Q: What surface of the target does this binder cover?

A: The nanobody covers a patch of loops and helices on RutB, the peroxyureidoacrylate/ureidoacrylate amidohydrolase of Pseudomonadota. The patch offers nonpolar side chains, exposed backbone and some charged groups. All structures and binding effects discussed here are computed, not measured.

Q: The target sequence is: MSETALILIDMQNDFLNKEGAYSRAGVTSENLAKLPGQLAPVVNKYRDTGSWIISTHFTLVPGKGGEPLISEHLKKLRPFLAKGDFVSGSFGHGLIDELGPSDVVIEKIAYSAFYMTRLEWVLEYLKIKDLVFGGIVTNGGVSSTVRDAHVRGYNCTVLSDGCAAFDNNVHQVSIQALESIARVVTCNNIISEMDK

The starting nanobody is: QVQLVESGGGLVQAGGSLRLSCAASGFLDRIISMAWYRQAPGKQRELVAAIYNGGAILYADFVKGRFTISRGNAKNTVYLQMNSLSVEDTAVYYCATLRLLSSDGVETYWGQGTQVTVSS

A model of the two together, with the target as the first chain:
Amino acid sequence: MSETALILIDMQNDFLNKEGAYSRAGVTSENLAKLPGQLAPVVNKYRDTGSWIISTHFTLVPGKGGEPLISEHLKKLRPFLAKGDFVSGSFGHGLIDELGPSDVVIEKIAYSAFYMTRLEWVLEYLKIKDLVFGGIVTNGGVSSTVRDAHVRGYNCTVLSDGCAAFDNNVHQVSIQALESIARVVTCNNIISEMDK
Amino acid sequence: QVQLVESGGGLVQAGGSLRLSCAASGFLDRIISMAWYRQAPGKQRELVAAIYNGGAILYADFVKGRFTISRGNAKNTVYLQMNSLSVEDTAVYYCATLRLLSSDGVETYWGQGTQVTVSS
Repeated sequence: MSETALILIDMQNDFLNKEGAYSRAGVTSENLAKLPGQLAPVVNKYRDTGSWIISTHFTLVPGKGGEPLISEHLKKLRPFLAKGDFVSGSFGHGLIDELGPSDVVIEKIAYSAFYMTRLEWVLEYLKIKDLVFGGIVTNGGVSSTVRDAHVRGYNCTVLSDGCAAFDNNVHQVSIQALESIARVVTCNNIISEMDK
Repeated sequence: QVQLVESGGGLVQAGGSLRLSCAASGFLDRIISMAWYRQAPGKQRELVAAIYNGGAILYADFVKGRFTISRGNAKNTVYLQMNSLSVEDTAVYYCATLRLLSSDGVETYWGQGTQVTVSS
């Protein structure tokens, strides 16, 4: 059968939970805080139809003594990241409870969930060509991943109200920029399409 | 523009203490942290301590419990209590603020610096 996957980009406790790394730093947004509620119905629809749910997880790889291997760019961008943040197996690394569980977990080290990950291998193994994207942030990991998926020949759909950025204007411009390479629909519209 | 004014530097004997103060003023919208950095002659500027709006506090490894960062009542003031000072702590200490940009990046604002000199 033709398979579809819902790709949940970086919907992790360290980004979104009140006890996560970003909340501890005060780097929060109402736009991001509302997103789990907007995505949950889509996730539930994918689960109820037996369709694939893949979550991607930004991951800080522990080096010697557990010190994270952080790029110079990321150190400048997010200087509050510390030992224990975004570590595989931790609470902070995990998918938020409102959307869990996913069927497949993909760990990533950069914006794109394809870059040096198992995502492409998994999608090819499952013969999935239709990807529906939600998550954070629209201008960062979401946009990078959608563009990498398009270059690889996947049919891309972006959930305009299933993605968020810290700034709503940046979100809207990012969605507009993706219209040339992806279909843009709402969470309600994708659910309606799946009822047909 | 953000203005940062440091005070409290000076000459102190090894083993002594100093308390640095920094007051921020101007356009403070979306400032997410206040921090102390230091720069010794011929060295790169390095983080000493930072306090974030969400409550997170970070210390450089060399601090080893000797320094404490805290906020003042006005929230736009930060202090650095420096105890058990040694000659290696001699440097210009800079107050810094971090602003969250709409592009998800950050912008750092710097004070003029205050000299701390530890004599043996």

With residues numbered sequentially along each chain, not by an antibody scheme, where do they meet?

A: The binder's CDR2 loop lies against target Arg24, Ala25 and Phe80. Its CDR3 reaches target Val27, Leu77 to Pro79, Asn139, Phe166 and Asp167.

Q: How does the first round go, with Gly54Gln, Leu58Ile and Val106Trp in the binder?

A: Gly54 skims target Ser23 to Gly26, Leu58 rests on Phe80, and Val106 on Leu77. The variant comes out behind in the prediction. It has no reliable placement on the target, so contacts cannot show which change is responsible.

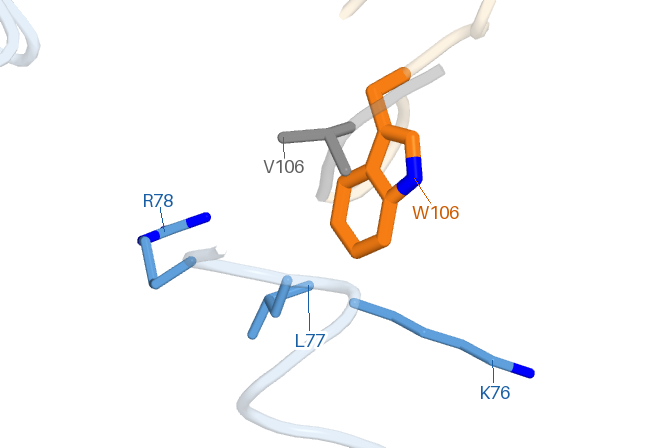
Val106Trp is overlaid on the starting pose near target Lys76, Leu77 and Arg78, with the old side chain gray, the new one orange and target residues blue. Here and below, any dashes link polar atoms that lie close in one sampled model; a bond that most other predictions lack is treated as absent in the text.

Q: What about Leu100Arg alone?

A: Leu100 lies against target Val27. Predicted affinity decreases, and the starting design remains the current lead. The new pose is uncertain, but a charged group is probably a poor substitute for leucine beside valine.

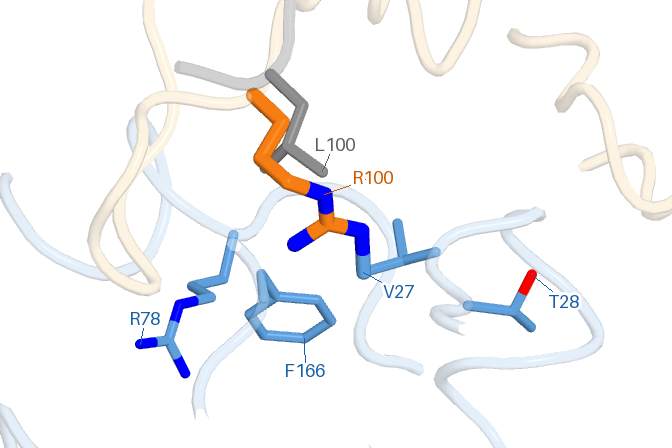
Leu100Arg is shown with target Val27, Thr28, Arg78 and Phe166.

Q: And Asp104Gly?

A: Asp104 touches target Phe166 and hydrogen-bonds to Asn139, while its backbone bonds to Arg78. Predicted affinity is far higher with glycine, and this becomes the current lead. Only the Arg78 bond remains at this position, but the backbone of binder Ser103 now bonds to Asn139. Glycine may let the loop settle more comfortably, and may spare the cost of stripping water from a carboxylate beside Phe166.

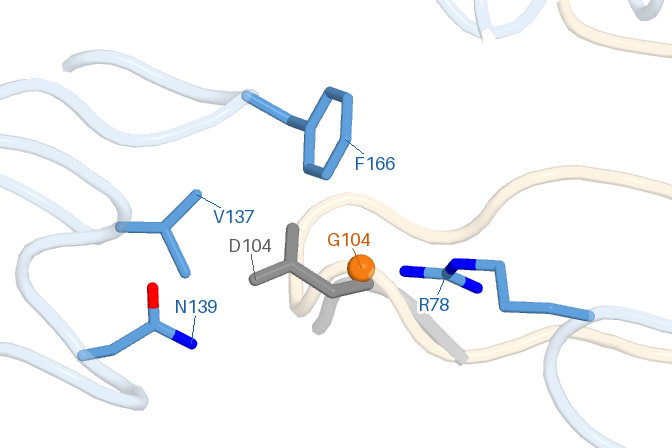
Asp104Gly is shown with target Arg78, Val137, Asn139 and Phe166.

Q: With Gly104 in place, what do Tyr52His, Asn53Asp and Leu98Tyr do?

A: Tyr52 sits against target Ala25 and Phe80 and hydrogen-bonds to the Phe80 backbone. Asn53 grazes target Ala25 and Gly26, and Leu98 meets Pro79. This is a much poorer predicted binder, with no dependable pose. Losing the contacts of Tyr52 is one plausible cause.

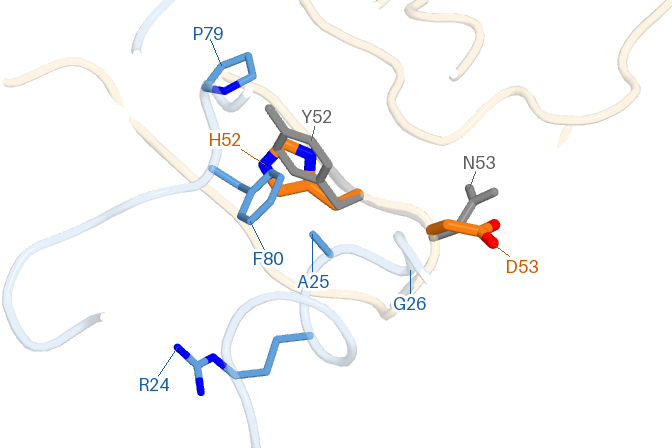
Tyr52His and Asn53Asp are overlaid on the earlier pose near target Arg24, Ala25, Gly26, Pro79 and Phe80.

Q: How about Tyr52Phe, Gly55Asn and Leu58Tyr?

A: Tyr52 and Leu58 both contact target Phe80, and Gly55 shares a backbone-to-backbone hydrogen bond with Arg24. The variant is far inferior by the score and cannot be placed with confidence. Phenylalanine lacks tyrosine's hydroxyl, and asparagine is less flexible than glycine. Either could matter, as could the larger residue at 58.

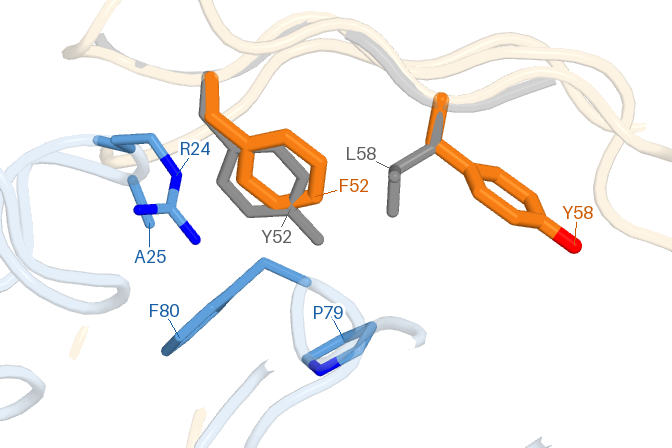
Tyr52Phe and Leu58Tyr are overlaid on the earlier pose near target Arg24, Ala25, Pro79 and Phe80.

Q: What comes of Tyr52Trp, Gly54Met and Gly104Asp?

A: Tyr52 spans target Ala25 and Phe80, Gly54 lies lightly along Ser23 to Gly26, and the Gly104 backbone bonds to Arg78. Predicted affinity decreases sharply, and the pose is unresolved. Restoring aspartate probably undoes the earlier gain, and extra bulk in CDR2 may add to the loss.

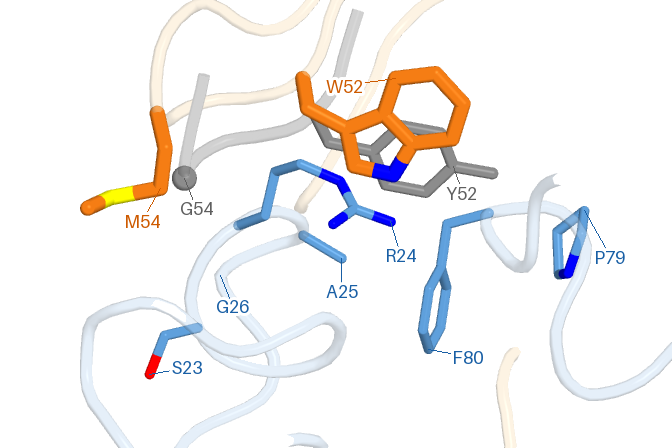
Tyr52Trp and Gly54Met are shown with target Ser23 to Gly26, Pro79 and Phe80.

Q: And the round with Asn53Trp, Ala56Tyr and Gly104Gln?

A: Asn53 brushes target Ala25 and Gly26, Ala56 has both a backbone bond and a packing contact with Arg24, and Gly104 bonds to Arg78. The variant comes out far behind in the prediction. Gln104 adds contact with target Val137 and Phe166, but binder positions 55 and 56 lose their backbone bonds to Arg24, and Leu58 leaves Phe80. The larger side chains together seem to unseat CDR2.

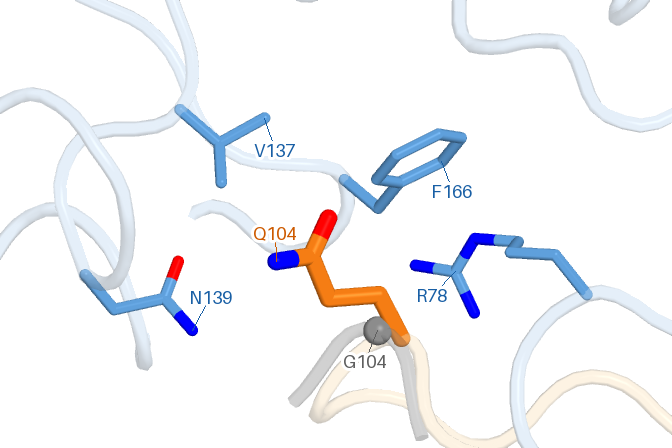
Gly104Gln is shown with target Arg78, Val137, Asn139 and Phe166.

Q: What happens with Ala56Gly, Leu58Arg and Ser102Asp?

A: The original residues rest against target Arg24, Phe80 and Asp167, respectively. Predicted affinity is much lower. Gly56 keeps the backbone bond but loses the packing, and Arg58 trades Phe80 for hydrogen bonds to the target backbone at Pro79 and Leu81. Asp102 puts a negative charge beside Asp167. Repulsion and lost packing may both contribute.

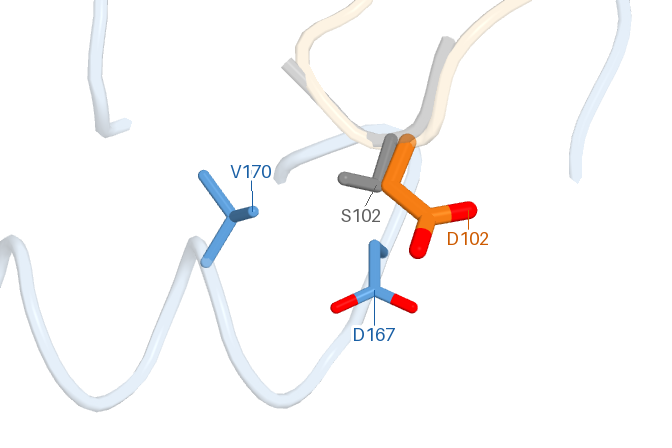
Ser102Asp is shown with target Asp167 and Val170.

Q: How do Ser33Gly, Asn53Thr and Leu98Tyr fare?

A: Ser33, in CDR1, has no consistent target contact, Asn53 just reaches target Ala25 and Gly26, and Leu98 lies on Pro79. Predicted affinity increases, so all three changes enter the current lead. These positions keep much the same contacts. Elsewhere, Tyr52 gains a hydrogen bond to the target's Pro79 backbone, and Val106 a backbone bond with Leu77. On the other hand, Leu100 loses contact with target Phe166, and binder Asp61 nears the like-charged target Glu67.

A ring against proline is often favorable, and the loops may shift helpfully, but no single change can take the credit. Tyr98 also appears in an earlier losing combination.

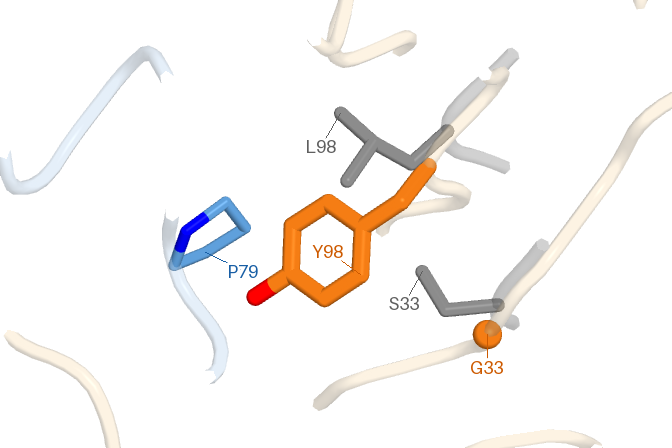
Leu98Tyr and Ser33Gly are shown with target Pro79.

Q: What about Ile32Trp, Ser103Thr and Val106Met?

A: Ile32 skims target Ala25 to Val27, and the Ser103 backbone bonds to Asn139. Val106 contacts target Leu77 and Pro79, with a backbone bond to the former. The result is a far poorer predicted binder. Trp32 reaches target Val27, Pro79 and Phe80, and Thr103 keeps its bond, but Met106 loses the backbone bond and Leu58 loses Phe80. The added bulk may displace more useful contacts than it creates.

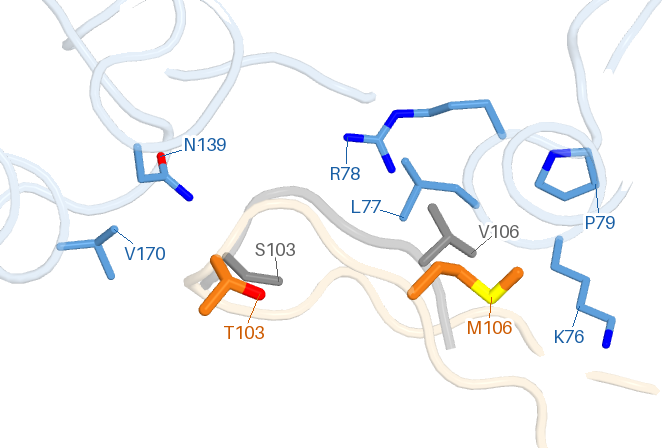
Val106Met and Ser103Thr are shown with target Lys76 to Pro79, Asn139 and Val170.

Q: And Gly33Ser, Leu58Lys and Ser103Asn?

A: Gly33 makes no lasting contact, Leu58 leans on target Phe80, and Ser103 bonds to Asn139. By the score, this variant is far inferior. Lys58, like arginine before it, swaps Phe80 for bonds to the Pro79 and Leu81 backbone. Asn103 loses the Asn139 bond, Tyr52 its bond to Pro79, and Val106 its packing against Leu77. The new polar contacts apparently cannot offset these losses.

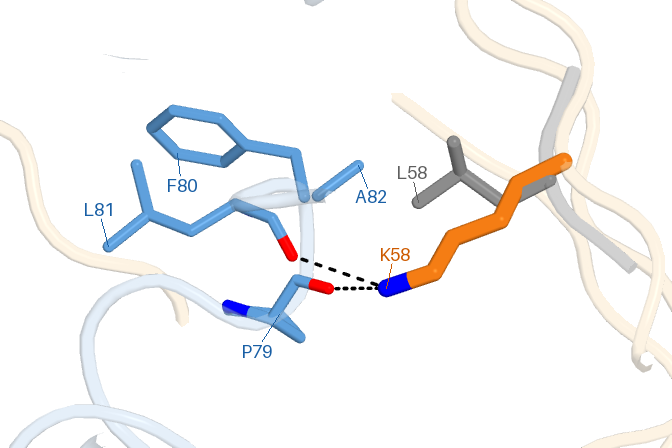
Leu58Lys is shown with target Pro79, Phe80, Leu81 and Ala82.

Q: What does Gly54Asp do by itself?

A: Gly54 makes only glancing contact with target Ser23 to Gly26. Predicted affinity decreases greatly, and no trustworthy pose emerges. The position may lack room for a side chain or need a backbone shape that favors glycine, which would also fit the glutamine and methionine rounds.

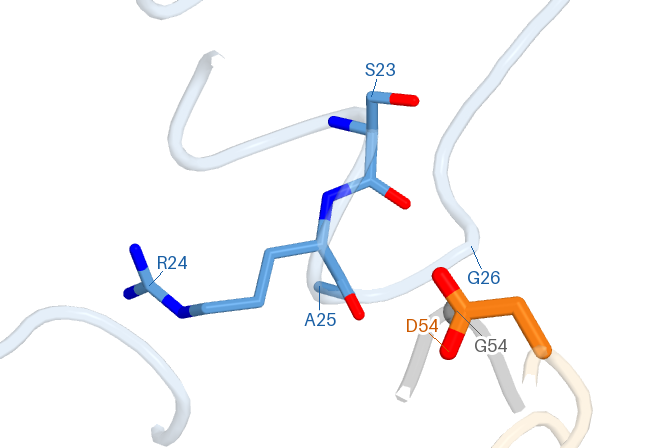
Gly54Asp is shown with target Ser23, Arg24, Ala25 and Gly26.

Q: And Val106Asn?

A: Val106 sits against target Leu77 and Pro79 and shares a backbone bond with Leu77. Predicted affinity is essentially unchanged, and the current lead keeps valine. Asn106 retains only the Leu77 packing but adds a hydrogen bond to the target's Lys76 backbone, seemingly an even trade.

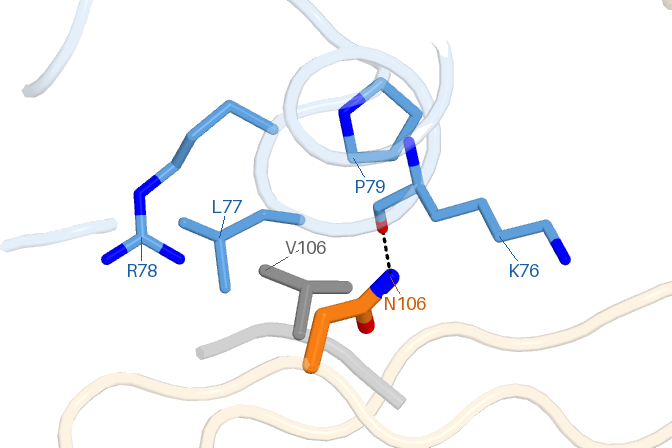
Val106Asn is shown with target Lys76, Leu77, Arg78 and Pro79.

Q: How does Thr108Ile compare?

A: Thr108 grazes target Lys76. The variant comes out behind in the prediction. Ile108 has no persistent contact with the target, and so small a difference does not explain the result.

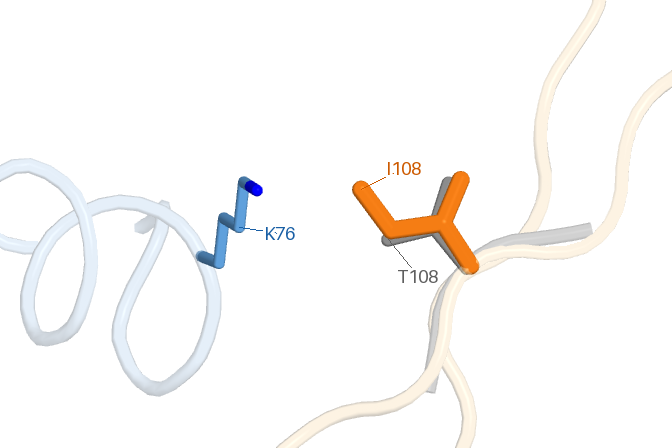
Thr108Ile is shown with target Lys76.

Q: What about Gly55Met, Leu100Ile and Thr108Asp?

A: Gly55 bonds to the target's Arg24 backbone, Leu100 meets Val27, and Thr108 brushes Lys76. Predicted affinity is far lower, with no reliable pose to inspect. Replacing Gly55 may distort the CDR2 turn, though the other changes could also contribute.

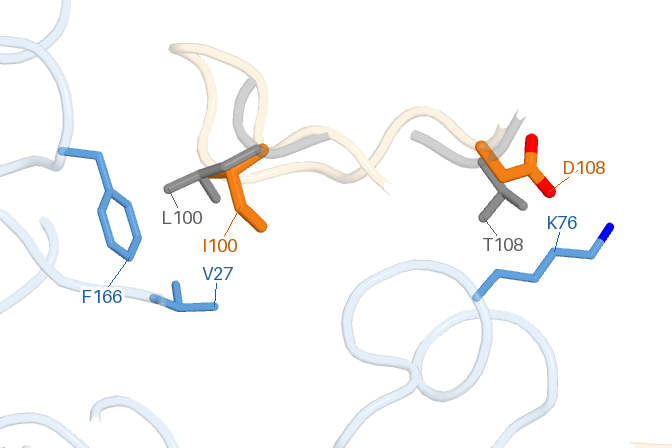
Leu100Ile and Thr108Asp are shown with target Val27, Lys76 and Phe166.

Q: And Ala56Leu, Ser102Pro and Ser103Asn?

A: Ala56 touches target Arg24 and bonds to its backbone, Ser102 rests on Asp167, and Ser103 bonds to Asn139. This is a better predicted binder and becomes the current lead. Leu56 keeps both Arg24 interactions and extends to Ala25 and Phe80. Pro102 stays on Asp167, and Asn103 holds the Asn139 bond this time. Leu100 regains target Phe166, while Val106 loses its backbone bond with Leu77. Leucine may fill nonpolar space and proline may steady CDR3, but their effects cannot be separated.

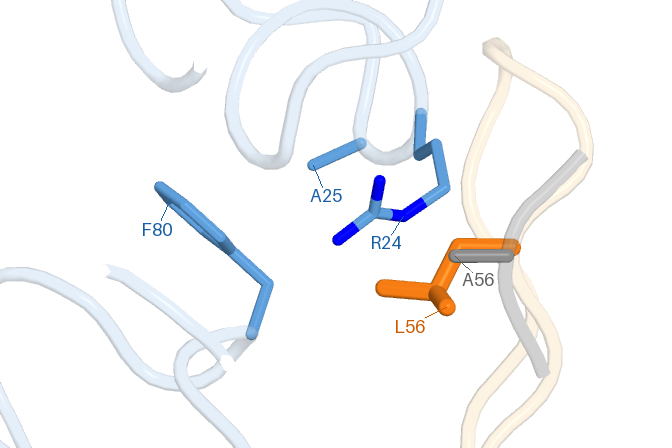
Ala56Leu is shown with target Arg24, Ala25 and Phe80.

Q: Which design is best overall?

A: The current lead, which has a confidently modelled interface and far higher predicted affinity than the start. It carries Ser33Gly, Asn53Thr, Ala56Leu, Leu98Tyr, Ser102Pro, Ser103Asn and Asp104Gly.

Its sequence is: QVQLVESGGGLVQAGGSLRLSCAASGFLDRIIGMAWYRQAPGKQRELVAAIYTGGLILYADFVKGRFTISRGNAKNTVYLQMNSLSVEDTAVYYCATYRLLPNGGVETYWGQGTQVTVSS

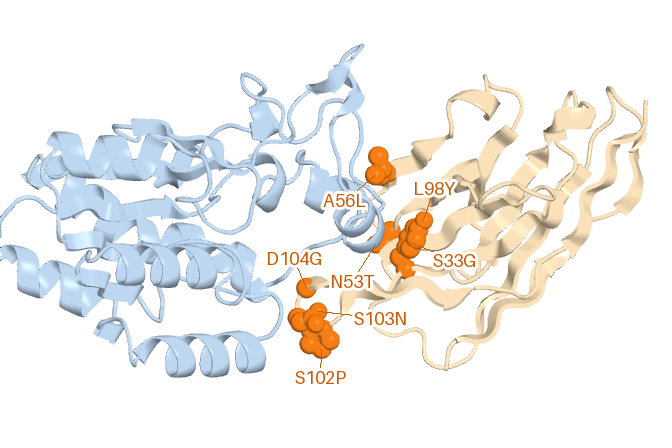
The whole complex is shown with the target pale blue, the binder pale orange and side chains that differ from the start as orange spheres.

Q: So what does this target want from a binder?

A: In CDR2, the predictions favor Tyr52, Leu56 and Leu58 gathered around target Phe80, with the tyrosine also bonding to the target backbone. They favor glycine at 54 and 55, and backbone bonds from 55 and 56 to target Arg24.

In CDR3, the clearest preferences are glycine over aspartate at 104, beside target Arg78, and leucine over arginine at 100, against Val27 and Phe166. Tyr98 on target Pro79, an uncharged Pro102 by Asp167 and Asn103 bonding through its backbone to Asn139 have support only in combination, as does most of CDR2. Position 106 accepts valine or asparagine against target Leu77.

The predictions argue against aspartate at 54 or 104 and isoleucine at 108. More tentatively, they disfavor replacing Tyr52, a positive charge at 58, a negative charge at 102, and bulk that gains contact at the expense of backbone hydrogen bonds.